Redesigning a minibinder for a Fasciola Kunitz protein

The target is a BPTI/Kunitz inhibitor domain-containing protein from Fasciola.

Target sequence, possibly one domain of the protein: MVFPSDTKITSSVWSFHFEGIHKVIRPQKCYAILDSGKGEQVITSYGFIPGDNLCKKFTYKGLGGNGNRFASVEECERVCLV

Starting minibinder: SPNKEAMAKLTRELRRDFFRDVYKAMIRLARKAGFKISPAVRRVVRNELRKFAINEYGYTEEEFEEFYKEVMAQ

Predicted starting complex, target first:
């Protein structure tokens, strides 16, 4: 396979290469601030911290919150560690 | 677009982190395709990131230029 030099690259060629970008980027919800929500429950949860590139344990209170909340560190990593 | 609405709920810092990660992913894809990362390749990647932000997230070109400086930390 012959790779083009960097001086021959056009944006149309790169558009083809970037169609799969959603398969290699982390979902948007992984960038939401960890939100314990409201209520009185003590639910161990995990959420992703973009700056640290890791999933962090936190307490969810049972009501509200956002999509950056997973039941296990493994699930958090599967979704957000790409 | 629904993606712009979702992104508007992020802080400026988290939005910067998202697009920085998208930029890095585009660079990884360029390397996998066999391109050396040169100033010309970086310019192409920046233009593709601009298209991504506008087409997927509904940003204007002005909005993109504003946060692109934050993404590149120049």
């Amino acid at each position: 396979m012959v790779f083009p030099s960097d001086t021959k690259i056009t944006s149309s060629v790169w558009s083809f290469h970037f169609e799969g970008i959603h398969k290699v980027i982390r979902p948007q919800k992984c960038y939401a601030i960890l939100d314990s929500g409201k209520g009185e429950q003590v639910i161990t949860s995990y959420g992703f911290i973009p700056g640290d590139n890791l999933c962090k344990k936190f307490t969810y209170k049972g009501l509200g919150g956002n999509g950056n909340r997973f039941a296990s560190v493994e699930e958090c990593e599967r979704v957000c560690l790409v | 677009s629904p993606n712009k609405e979702a992104m508007a709920k992020l802080t400026r810092e988290l939005r910067r982190d998202f697009f920085r990660d998208v930029y890095k992913a585009m660079i990884r894809l360029a390397r996998k395709a066999g391109f050396k990362i040169s100033p010309a390749v970086r310019r192409v990647v920046r233009n593709e990131l601009r298209k991504f932000a506008i087409n997927e997230y509904g940003y204007t070109e002005e909005e993109f230029e504003e946060f692109y400086k934050e993404v590149m930390a120049q």

Every verdict on binding here comes from a prediction of the interface, so structures and outcomes alike are computed, not measured.

The first mutant, Leu14Ala in the binder's first helix, is favored by the calculation and becomes the working design. Leucine lies against target Tyr31, Ala32 and Ile33, while alanine reaches only Tyr31. The binder shifts: its Lys51 gains a hydrogen bond to target Ser15, and its Glu56 loses one to target His22. Since the smaller side chain touches less, the benefit may come from this repositioning.

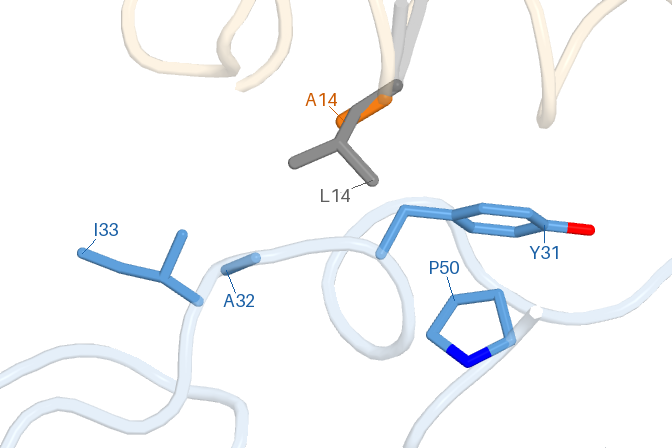
Leu14Ala beside target Tyr31, Ala32 and Ile33, with the old side chain gray, the new one orange and target residues blue. In every panel, a dashed line is a polar contact in that particular model; a bond that most other predictions lack is treated as absent in the text.

Leu10Pro with Phe35Leu makes little difference to the calculation, and neither is kept. Position 10 trades target Tyr31 and Ala32 for Gln28 as the binder moves. In the loop between the helices, Leu35 rests on target Trp14 as phenylalanine did, suggesting that another large hydrophobic residue can serve here.

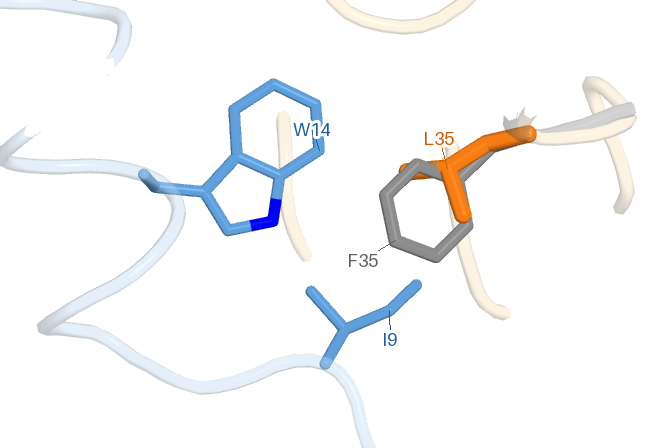
Phe35Leu near target Ile9 and Trp14, with the old binder laid onto the new pose.

Met7Thr with Ala25Pro is strongly disfavored. Beforehand, binder Met7 touches target Gln28, and Ala25 grazes target Ile21, Val24 and Ile25. The mutant cannot be placed reliably, so its contacts are unknown. Proline lacks the backbone hydrogen that a helix uses for bonding and may disrupt the first helix, though the threonine could also contribute.

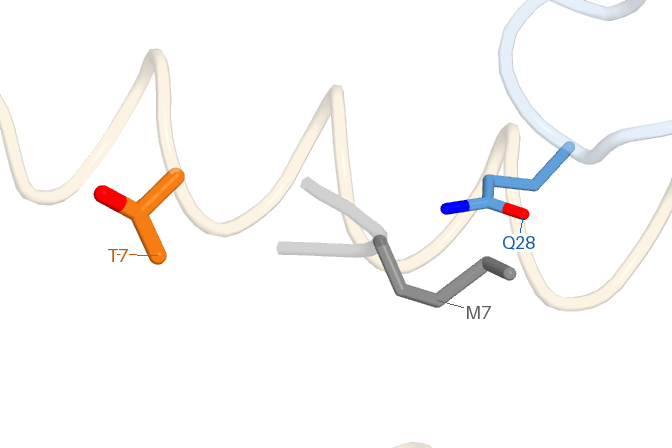
Met7Thr near target Gln28, with the mutant laid onto the earlier design's pose.

Asn3Glu and Asp17Leu together are favored, and both enter the working design. Position 3 only brushes target Gln28 either way. Further along the first helix, Leu17 keeps the aspartate's contact with target Tyr31 and adds Pro50. Those rings plausibly suit leucine better than a charged group that prefers water.

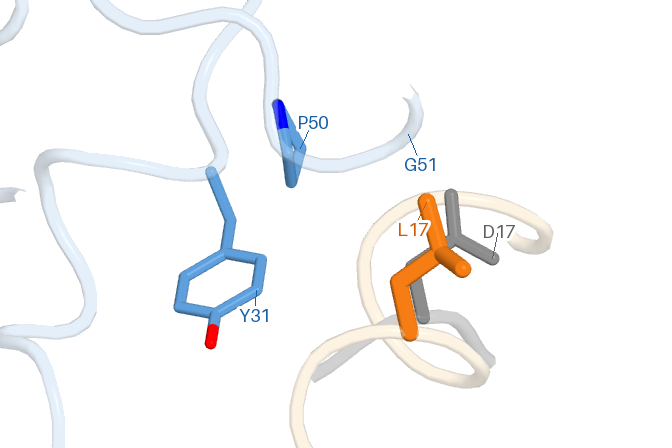
Asp17Leu beside target Tyr31, Pro50 and Gly51.

Phe35Ser with Glu48Lys is disfavored by the calculation. The binder's loop phenylalanine spans target Pro4, Ile9, Trp14 and His17, whereas serine retains only Trp14, albeit with a hydrogen bond. In the second helix, position 48 reverses charge and loses target Trp14 while keeping target Phe18. Thinner packing from either swap could explain the decline.

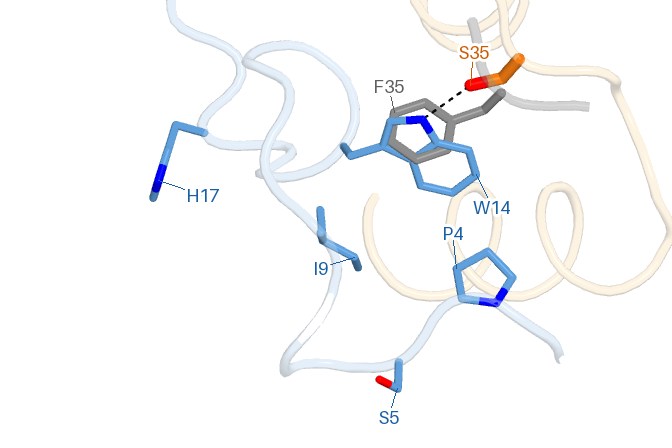
Phe35Ser among target Pro4, Ile9, Trp14 and His17.

With Val22Ser and Ala30Val, the result is about level and the working design stands. In the first helix, Ser22 nearly loses the valine's contact with target Ile25, while Val30 extends from target Trp14 to target Phe18 as well. A hydrophobic loss and a hydrophobic gain may be cancelling.

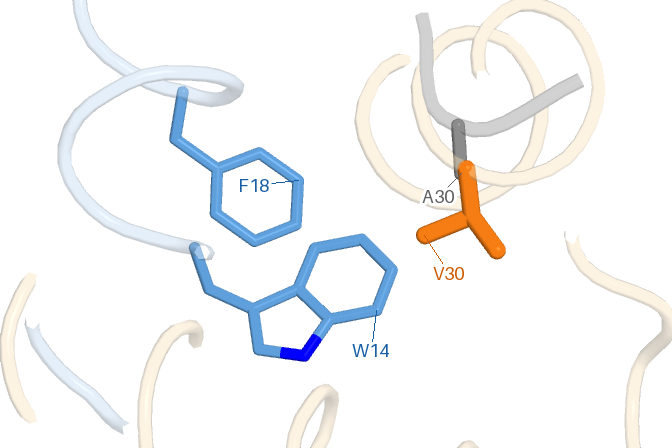
Ala30Val next to target Trp14 and Phe18.

Val44Ile and Phe52Ala, both in the second helix, are disfavored as a pair. Isoleucine meets target Ile9 and Trp14 just as valine does, but alanine gives up the phenylalanine's hold on target Ile21 and His22. That makes the truncation at 52 the likelier cause.

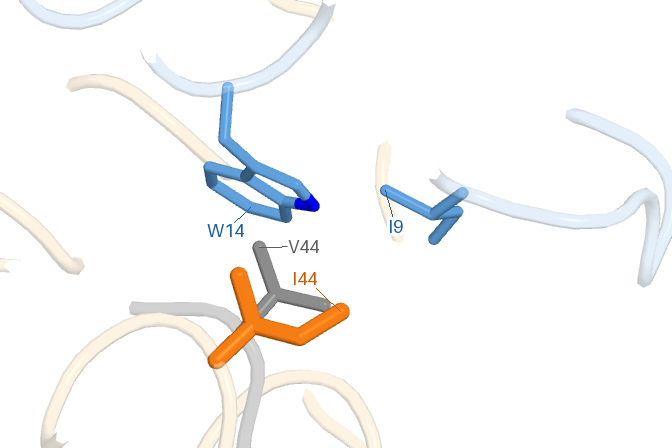
Val44Ile beside target Ile9 and Trp14.

Phe52Leu alone is neither favored nor disfavored, and is set aside. Leucine merely skims target His22, where the ring lay against both Ile21 and His22, but binder Glu56 regains its hydrogen bond to that histidine. An aromatic ring therefore seems dispensable at 52, perhaps because the polar contact compensates.

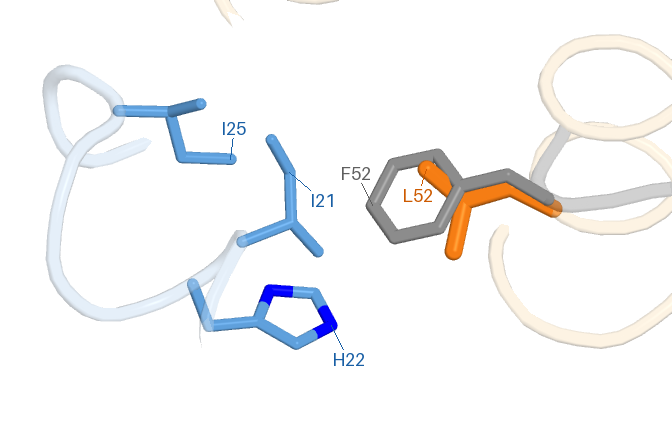
Phe52Leu near target Ile21, His22 and Ile25.

Ala14Leu with Ala53Leu is strongly favored by the calculation and becomes the working design. The restored Leu14 covers target Tyr31, Ile33 and Pro50, where alanine met only Tyr31. Binder Met7 and Leu10 leave their old partners to join it on Ile33, while Leu53, in the second helix, makes no lasting target contact. A hydrophobic cluster around Ile33 may be the reason. Still, removing Leu14 helped earlier, so either its value depends on its neighbors or Leu53 contributes indirectly.

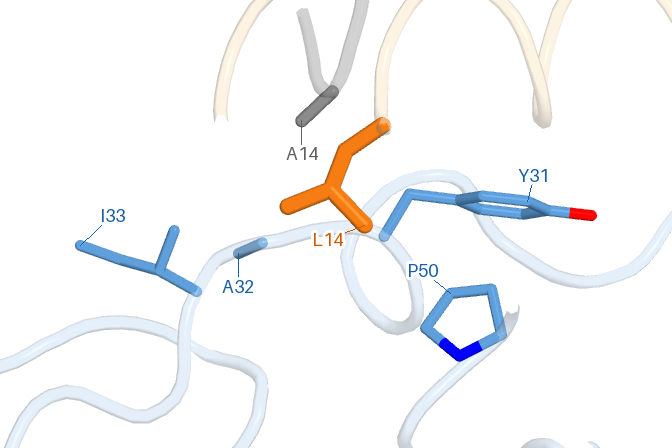
Ala14Leu among target Tyr31, Ala32, Ile33 and Pro50.

Combining Leu17Ala and Phe35Lys gives a heavily disfavored mutant. Ala17 loses target Pro50, and position 35, which in the working design now sits on target Val13 and Phe16, moves to Trp14. Binder Met7, Leu10 and Leu14 all leave target Ile33. Hydrophobic packing appears to suffer at both ends of the interface.

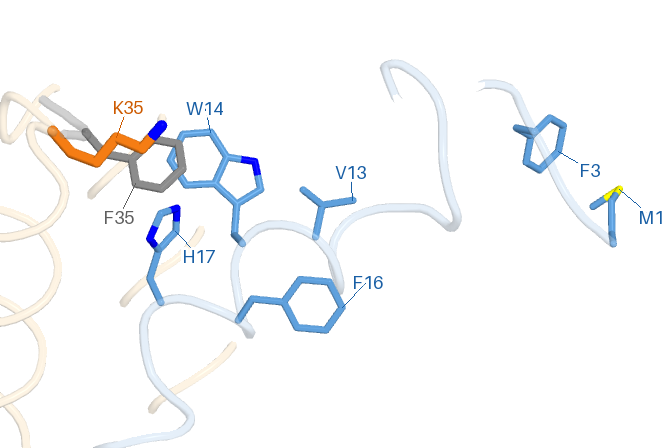
Phe35Lys near target Val13, Trp14, Phe16 and His17.

Phe18Tyr with Phe35Glu is also strongly disfavored. In the binder's first helix, Tyr18 preserves the contacts with target Ile25, Gln28 and Tyr31. Glu35, however, leaves target Val13 and Phe16 and finds no stable partner. A charge facing that nonpolar patch is the more visible problem, although the added hydroxyl at 18 may carry its own cost.

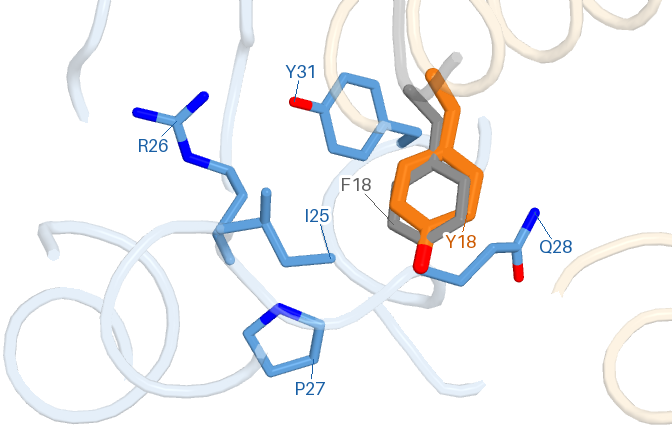
Binder Phe18Tyr beside target Ile25, Gln28 and Tyr31.

Phe35Thr plus Val41Leu comes out disfavored. Threonine lets go of target Val13 and Phe16, and Leu41 in the second helix loses the valine's contact with target Trp14. Neither settles anywhere else on the target, so both losses may count.

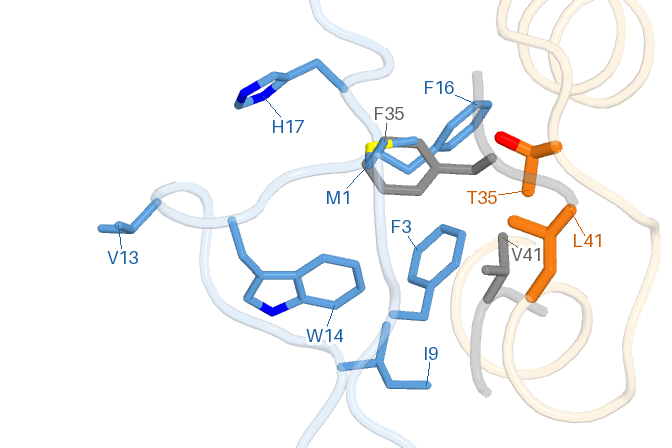
Phe35Thr and Val41Leu near target Val13, Trp14 and Phe16.

Ala30Tyr and Phe35Val make a pair that the calculation strongly disfavors. Tyr30 adds target Val13 to its Trp14 contact, but Val35 hardly reaches Val13 and loses target Phe16. The binder shifts, taking its Met7 and Leu10 off target Ile33. Valine may be too short for the loop's job, or tyrosine too bulky for the existing fit.

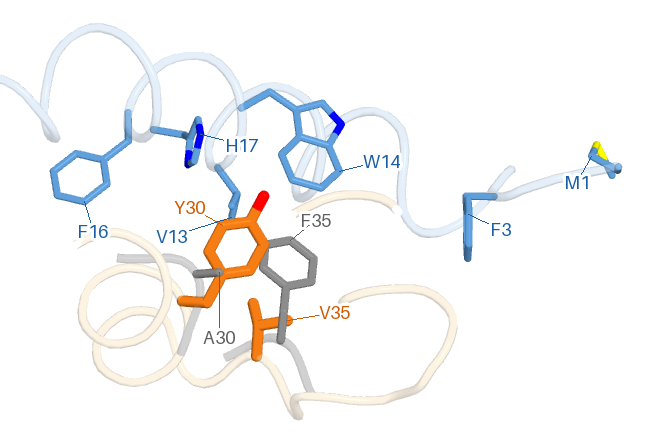
Phe35Val and Ala30Tyr with target Val13, Trp14 and Phe16.

Leu14Ala with Lys24Asp leaves the prediction essentially unchanged and is not adopted. Ala14 keeps only target Tyr31, and binder Met7 and Leu10 return from target Ile33 to Gln28 and Tyr31. Binder Glu3 adds a backbone hydrogen bond to target Gln28, while position 24 has no regular contact either way. This end of the helix seems to have an alternative way of sitting on the target.

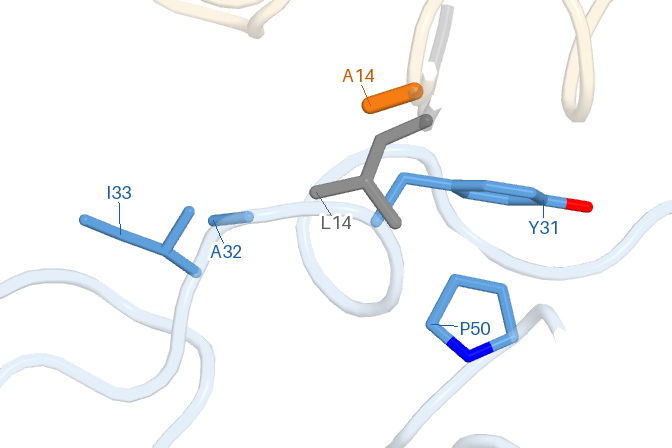
Leu14Ala beside target Tyr31, Ile33 and Pro50.

Arg15Glu with Asp21Gly is sharply disfavored, and no dependable bound arrangement emerges. In the working design, Arg15 only brushes target Gln28, but Asp21 forms a salt bridge with target Arg26 and both hydrogen bonds to and leans on target Tyr31. Glycine has no side chain for these jobs and can loosen a helix, though the charge reversal at 15 may matter too.

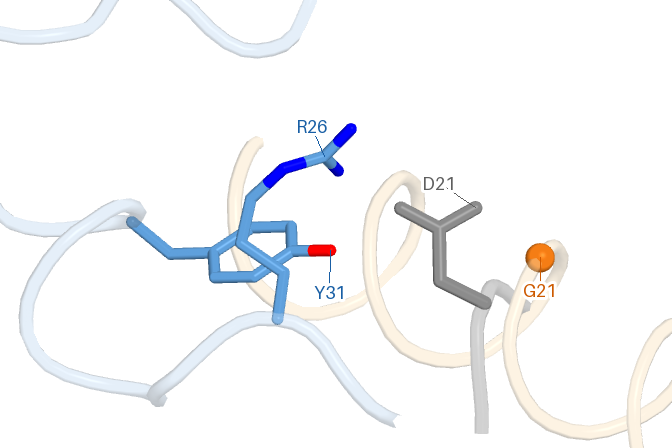
Asp21Gly near target Arg26 and Tyr31, with the mutant laid onto the earlier design's pose.

Arg28Asp with Phe52Leu is favored by the calculation, and both are carried forward. In the first helix, position 28 gives up a faint contact with target Val24. Leu52 keeps target Ile21 but releases His22 and Ile25, while binder Tyr57 settles against His22 and binder Ala40 meets target Asp6. Phe52Leu was neutral in an earlier design, which hints at a role for Asp28, but the contacts do not clearly explain the gain.

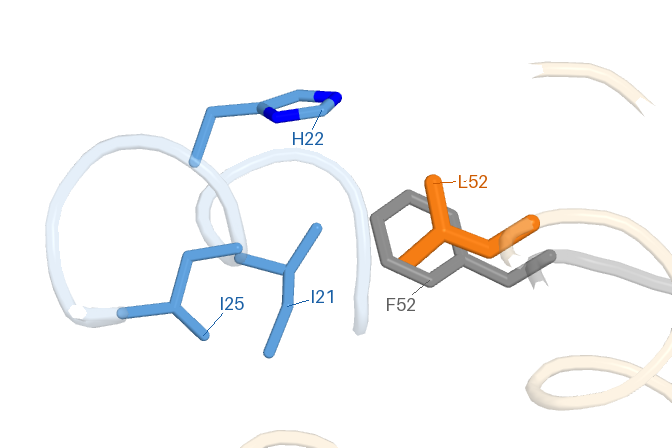
Phe52Leu beside target Ile21, His22 and Ile25.

Phe18Leu with Phe35Lys is disfavored by a wide margin. Binder Leu18 holds target Tyr31 but loses Ile25 and Gln28, and Lys35 abandons target Trp14 and His17, the loop's current partners. Binder Met7 and Leu10 also slip off target Ile33. Each ring bridges neighboring target residues, and losing either could be costly.

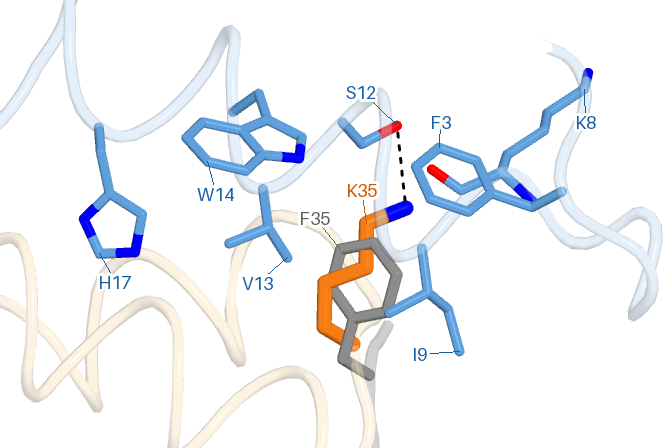
Phe35Lys among target Ile9, Val13, Trp14 and His17.

Arg15Gly on its own is strongly disfavored. The arginine only grazes target Gln28, glycine makes no stable contact, and binder Glu48 even gains target Trp14, so the contacts do not account for the drop. Arginine may support the first helix or provide useful charge, which would also fit the result for the mutant containing Glu15.

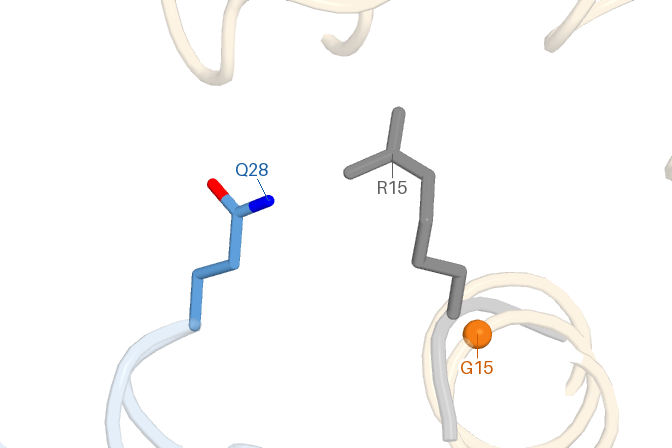
Arg15Gly near target Gln28.

The best design overall is the one that adds Arg28Asp and Phe52Leu to Asn3Glu, Asp17Leu and Ala53Leu, with position 14 back at its original leucine. The calculation strongly favors it over the start.

Final sequence: SPEKEAMAKLTRELRRLFFRDVYKAMIDLARKAGFKISPAVRRVVRNELRKLLINEYGYTEEEFEEFYKEVMAQ

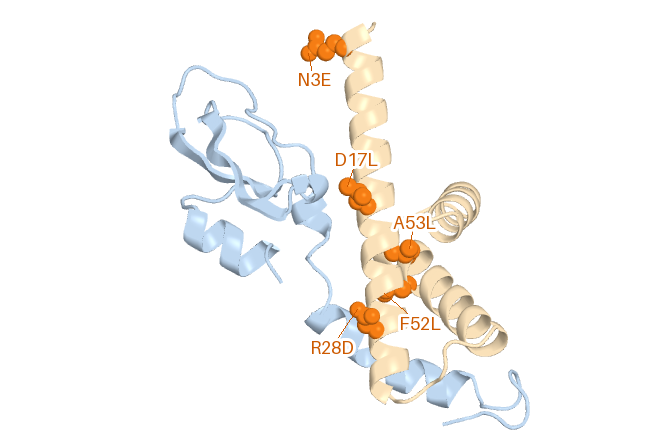
The whole final complex, with the target pale blue, the binder pale orange and side chains that differ from the start as orange spheres.

Against this target, the predictions favor a long hydrophobic face with a few polar anchors. On the binder's first helix, that means Met7, Leu10 and Leu14 around target Ile33, leucine at 17 against target Tyr31, and phenylalanine at 18 across target Ile25, Gln28 and Tyr31. Position 14 can also take alanine, depending on context. Binder Met26, Leu29, Ala30 and Val44 cover the target helix bearing Trp14, Phe18 and Ile21. The polar anchors are binder Asp21, paired with target Arg26 and Tyr31, and binder Glu56 and Tyr57, hydrogen bonded to target His22.

The predictions also favor a large hydrophobic residue, phenylalanine or leucine, at binder positions 35 and 52, and arginine at 15 despite its slight contact. They argue against small or charged residues at 35, alanine at 52, shrinking binder Phe18, removing Asp21, and placing glycine or proline in the middle of the first helix. Of these warnings, only the one against glycine at 15 rests on a single swap; the others are inferred from pairs.